How does a binder grip a surface made mostly of β-strands, where alanines offer little to wrap around and polar or charged side chains lie close by? That is the problem posed by this site on a putative auto-transporter adhesin head GIN domain-containing protein from Spirosoma. All structures and binding changes described here come from computation, and none has been observed in an experiment.

The target sequence is: MGLNKTHDMQKHTSLGTLILLLVTLVKGYGQATETRPIQSFNGIKTDGLVQVHLQQGEKESLKLVVKGIGLKDIITSVENNVLTVKTEGDYNGEEINVYVTYRQLKSIAVDGASKLFGKSTIKSKTLAIATSGAGDAFLTVDVDDLQIAMTGAGNLTIGGRAKSEKIVTTGPINGSLNKSGLITAK

The binder is a nanobody, numbered sequentially along its chain, and it starts as: QVQLQESGGGLVQPGGSLRLSCAASGSISKKYSMGWYRQTPGNQRELVATILPEDLTVYADSLKGRFTISRENAENTVYLQMNSLKPEDTAIYYCKYDNGGYTRSSPDYWGQGTQVTVSS

Computed backbone of the complex, before any changes:
């Protein structure tokens, strides 16, 4: 939020008085909000310290709700149908929440220390999920073919169902969607 | 059935580069994953890199930034570009193929392995 001054001058009539209104705004460093236009996508990548909240809907949208960081330091872009949401550099104590509405998803990548929370069941024929670094993902799926690759030290929790699931991981994994309705991996 | 043909191994000096290839043939599914693993004597195979549908990739943490996995869809071929090679990268490198799709329970598909030797 920048400081603003009102500079508007009104022209006087020959009988009137010119009134200059100077407005100085004090800007706080609390929570900032921004809605960004984004192109259509069917994949999402998260990186850095963002917390991304996914919801299925009819129209893609993206809303930032941040505290302790400038909105310009949060990179959101769509390239080749993949939305990237990330921060660069080291941050401490910031709250970076990004609310994303998607129509459909085929791919999800989580890296850095980012966190991804799915509020809707992800429905698709195929879904590929890659997690690396210390990123976390909490998702619910209803897909035909689920393929997961996980490295690093993050946490992955997937509920729901899949007709086929294949998982490659360097760490321990518990459960399966077809037996328990839940996969956890770290 | 899927057959895997690996190539590109060999002897290289420390700091050098190699590019491994793995071509899959046979009944290739529409959405498949492929990966590279490596094995030293007396140890289990360890993951090097995997490429999933939509070209999502993961790498073992120790190899991040030095190795790159990629896929050529027209030929069902996966590559591993290995840069800045170190003596500890000496191993047999195996390609693995995983079918996609919900109607198949398939065995593991592994290549024969290709030796990579980084001279000390």

In the starting model, the binder's CDR2 lies across target A109, A128, A130 and A149. CDR1 hydrogen-bonds to target Q147, and CDR3 reaches target D145, S164 and K166. From the framework, L47 touches target V168 and T170, while K64 forms a salt bridge with target D111. Each variant is compared with the parent sequence, meaning the best design so far.

Q: What does E54→D do in CDR2?

A: It comes out far behind in the prediction. The binder's glutamate rests against target K106 and S107, whereas the aspartate variant cannot be placed on the target with confidence. Aspartate keeps the negative charge but is one methylene shorter, so reach may matter as well as charge beside this lysine.

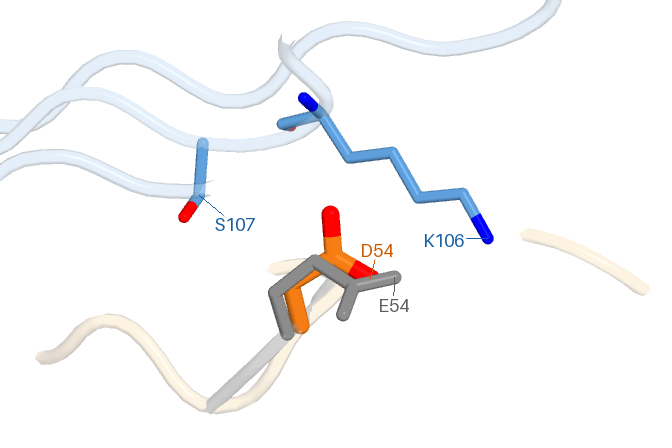
E54→D is overlaid on the parent's pose near target K106 and S107, with the old side chain gray, the new one orange and target residues blue. Here and below, any dashes link polar atoms that lie close in one sampled model; the text goes by what most predictions agree on, which may be fewer bonds.

Q: How does V58→Q fare, further along CDR2?

A: The prediction puts it well behind the parent sequence. The binder's valine sits against target A130, A149 and T151, and with glutamine there is no dependable binding geometry. A longer side chain with a polar amide is probably a poor match for a patch rich in methyl groups.

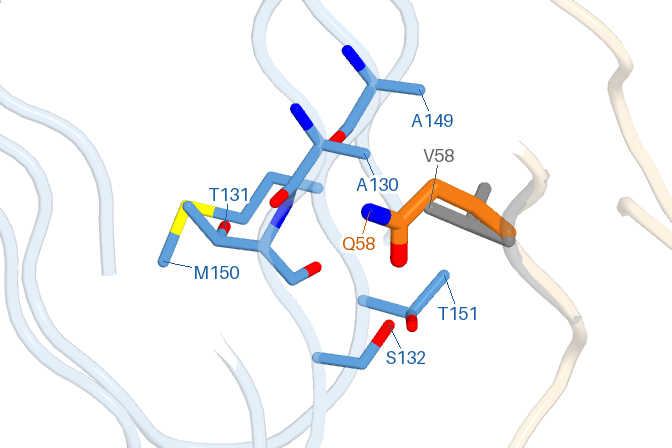
V58→Q is overlaid on the parent's pose beside target A130, A149 and T151.

Q: What about T103→G in CDR3?

A: This variant comes out ahead in the prediction and becomes the parent sequence. Neither threonine nor glycine holds a lasting contact with the target, and binder G101 even loses its backbone hydrogen bond to target S164. The contacts do not explain the gain, though glycine may let the loop adopt a more comfortable shape.

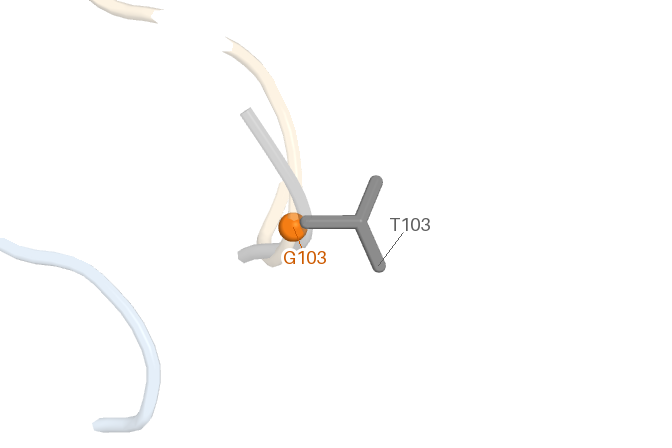
T103→G is shown with no target residue near enough to draw.

Q: With G103 in place, what comes of L56→F in CDR2?

A: It falls far behind in the prediction. The binder's leucine spans two target strands, touching S107 and I108 on one and A128, I129 and A130 on the other. With phenylalanine, the placement of the nanobody becomes uncertain. Both residues are hydrophobic, so the likely difficulty is fitting a rigid ring where leucine lies.

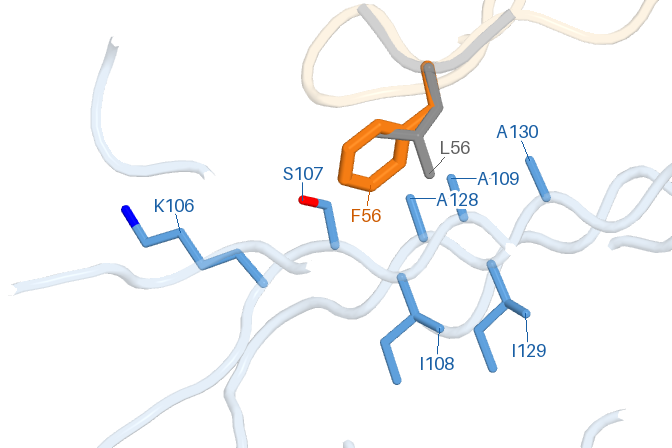
L56→F is overlaid on the parent's pose among target S107, I108, A128, I129 and A130.

Q: What is the effect of L52→T, also in CDR2?

A: The variant trails by a wide margin in the prediction. Binder L52 nestles against target A128, I148 and A149, and the threonine variant yields no trustworthy complex. Threonine is shorter, branches at its β-carbon and carries a hydroxyl, any of which could spoil this nonpolar fit.

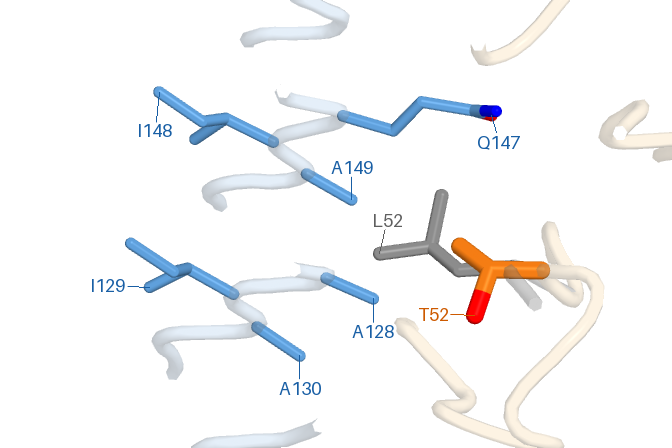
L52→T is overlaid on the parent's pose near target A128, I148 and A149.

Q: Back at position 58, how does V58→R compare?

A: It too lands far behind in the prediction. Valine's contacts with target A130, A149 and T151 give way to an unresolved binding mode. None of those three residues offers a negative charge to pair with arginine, and its long side chain may not fit where a compact one does.

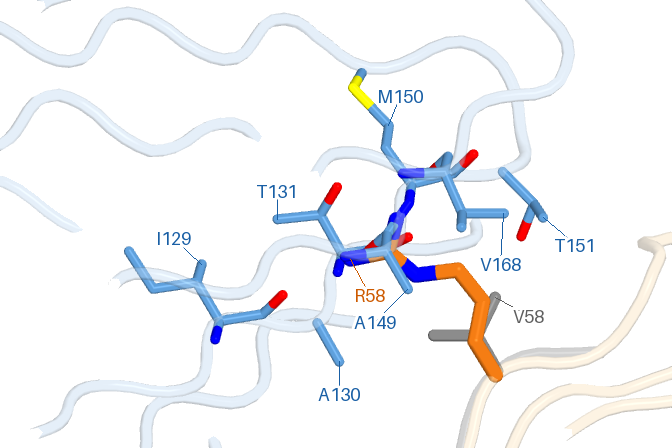
V58→R is overlaid on the parent's pose near target A130, A149, T151 and V168.

Q: And L52→V?

A: In the prediction, valine leaves the design far behind. Where binder L52 meets target A128, I148 and A149, the variant has no reliable arrangement to inspect. Valine resembles threonine without the hydroxyl, so polarity alone cannot account for both results. Leucine's extra reach, or its later branch point, seems to be needed.

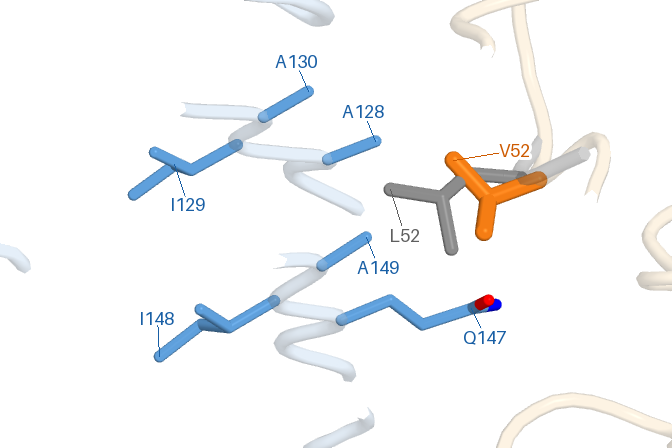
L52→V is shown with target A128, Q147, I148 and A149.

Q: Where does L52→F end up?

A: Far behind the parent sequence in the prediction. Leucine's fit against target A128, I148 and A149 is again replaced by an uncertain complex. With two smaller residues and a larger one all faring poorly, the reasonable inference is that this spot selects for a particular shape.

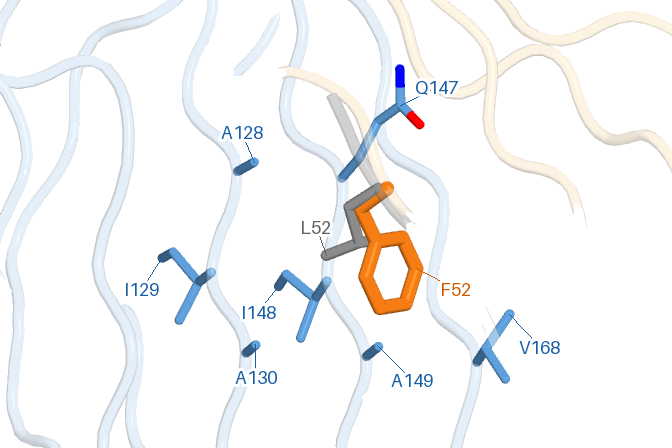
L52→F is overlaid on the parent's pose near target A128, I148, A149 and V168.

Q: In CDR3, what follows from G101→N?

A: The variant comes out a long way behind in the prediction. The binder's glycine only grazes target S164, and asparagine brushes both D145 and S164. Elsewhere, binder K31 comes close to target K106, bringing two positive charges together. These small shifts do not clearly explain so large a loss. The loop may rely on backbone angles that glycine adopts most easily.

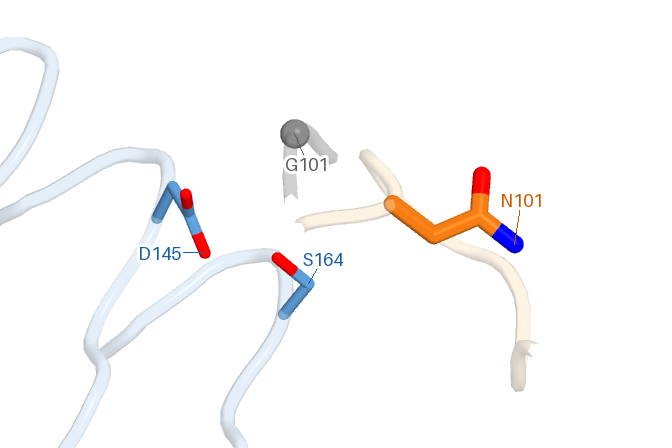
G101→N is shown beside target D145 and S164.

Q: What does G101→S give?

A: It finishes behind in the prediction, though by less than asparagine. Serine makes the same faint contact with target S164 as glycine, so the contacts offer no explanation. Taken together, the two mutations suggest that any side chain is a burden here, and a larger one more so.

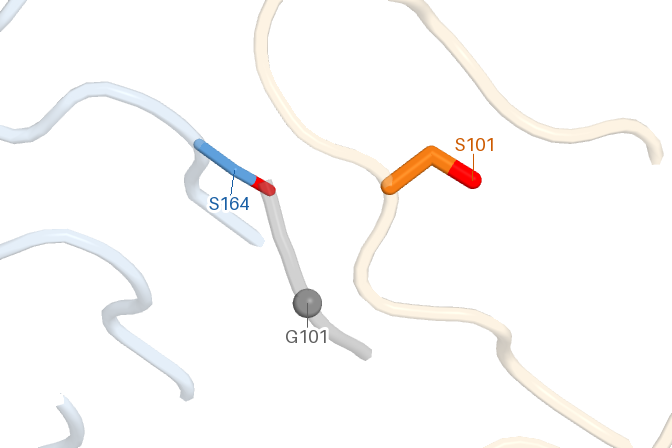
G101→S is shown near target S164, with the parent overlaid on the variant's pose.

Q: How does R104→G affect the design?

A: It moves ahead in the prediction, and the new parent sequence carries both G103 and G104. The binder's arginine has no persistent partner on the target, while glycine lightly touches target S164. Binder G101 also regains its backbone hydrogen bond to S164. Removing a bulky, charged side chain plausibly lets CDR3 settle against this strand.

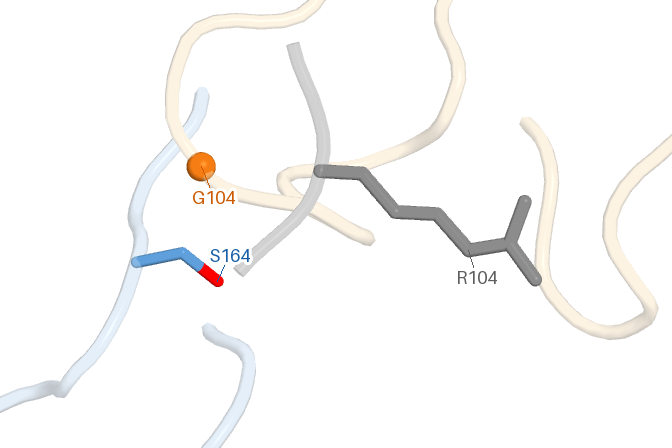
R104→G is shown near target S164.

Q: On this parent, what happens with V58→T?

A: The prediction leaves it far behind. Valine still touches target A130, A149 and T151, but the threonine variant finds no convincing placement. The two side chains have nearly the same shape, with a hydroxyl replacing a methyl. Together with glutamine and arginine, this points to a need for nonpolar surface at binder position 58.

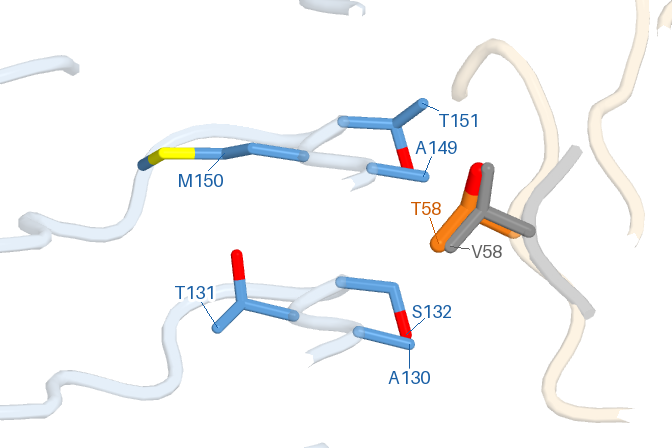
V58→T is shown with target A130, S132, A149 and T151.

Q: What about L56→I?

A: Isoleucine comes out far behind in the prediction. It touches target S107, A128, I129 and A130, just as leucine does in this parent, so the identity of its neighbors cannot explain the drop. Moving the branch to the β-carbon may loosen the fit or strain the backbone. As with phenylalanine, being hydrophobic does not appear to be enough.

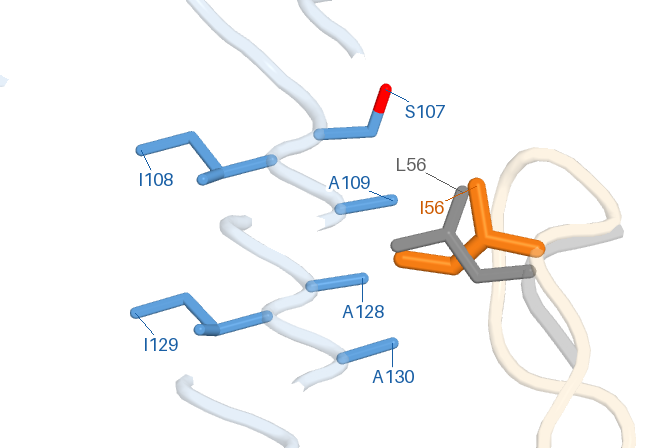
L56→I is shown against target S107, A128, I129 and A130.

Q: What is the result of E54→R?

A: This variant drops well behind in the prediction. In the current parent, binder E54 lies along target K106 and S107 and forms a salt bridge with K106. With arginine, the complex is no longer modelled with confidence. Reversing the charge would turn attraction into repulsion, and the earlier aspartate result suggests that the acid also needs glutamate's length.

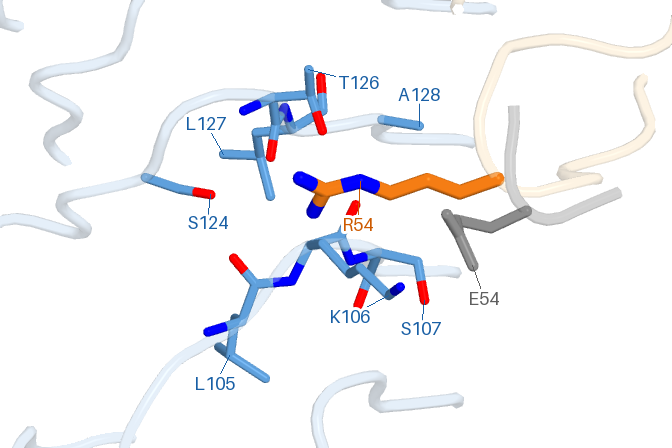
E54→R is overlaid on the parent's pose near target K106, S107 and T126.

Q: What does Y102→P do in CDR3?

A: It comes out far ahead in the prediction and is carried forward. The binder's tyrosine only skims target S164, and proline makes similarly light contact with K163, S164 and N178. The more telling changes are elsewhere: binder G101 gains a backbone-to-backbone hydrogen bond with target E165, and binder P53 now rests on target T126. Proline restricts the main chain, and it may hold the loop in a shape that presents G101 to the target strand.

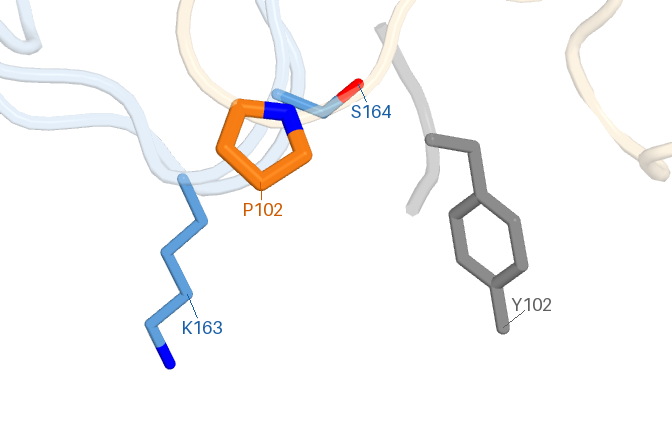
Y102→P is shown near target K163 and S164, with the parent overlaid on the variant's pose.

The best design overall carries Y102→P + T103→G + R104→G. It comes out far ahead of the starting nanobody in the prediction, and its interface is modelled with confidence.

Its sequence is: QVQLQESGGGLVQPGGSLRLSCAASGSISKKYSMGWYRQTPGNQRELVATILPEDLTVYADSLKGRFTISRENAENTVYLQMNSLKPEDTAIYYCKYDNGGPGGSSPDYWGQGTQVTVSS

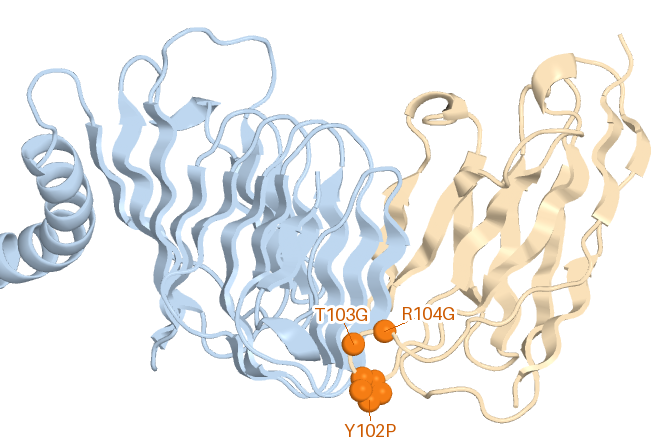
The whole final complex is shown with the target pale blue, the binder pale orange and the side chains that differ from the start as orange spheres.

For this target, the predictions favor a closely fitted, nonpolar CDR2. That means leucine at binder position 52 against target A128 and A149, leucine at 56 across target S107 and A128 to A130, and valine at 58 against target A130, A149 and T151. Beside them, binder position 54 is best served by glutamate, paired with target K106. The hydrogen bonds from binder K31 and S33 to target Q147 and from Y59 to target T151 persist, as do the framework contacts of L47 and K64, but none of these positions is varied here.

In CDR3, the predictions favor glycine at 101, whose backbone bonds to target S164 and E165, followed by proline and two glycines, which probably act through the shape of the loop. They disfavor rings or β-branched residues at binder positions 52 and 56, polar or charged groups at 58, a shorter acid or a positive charge at 54, and added side chains at 101.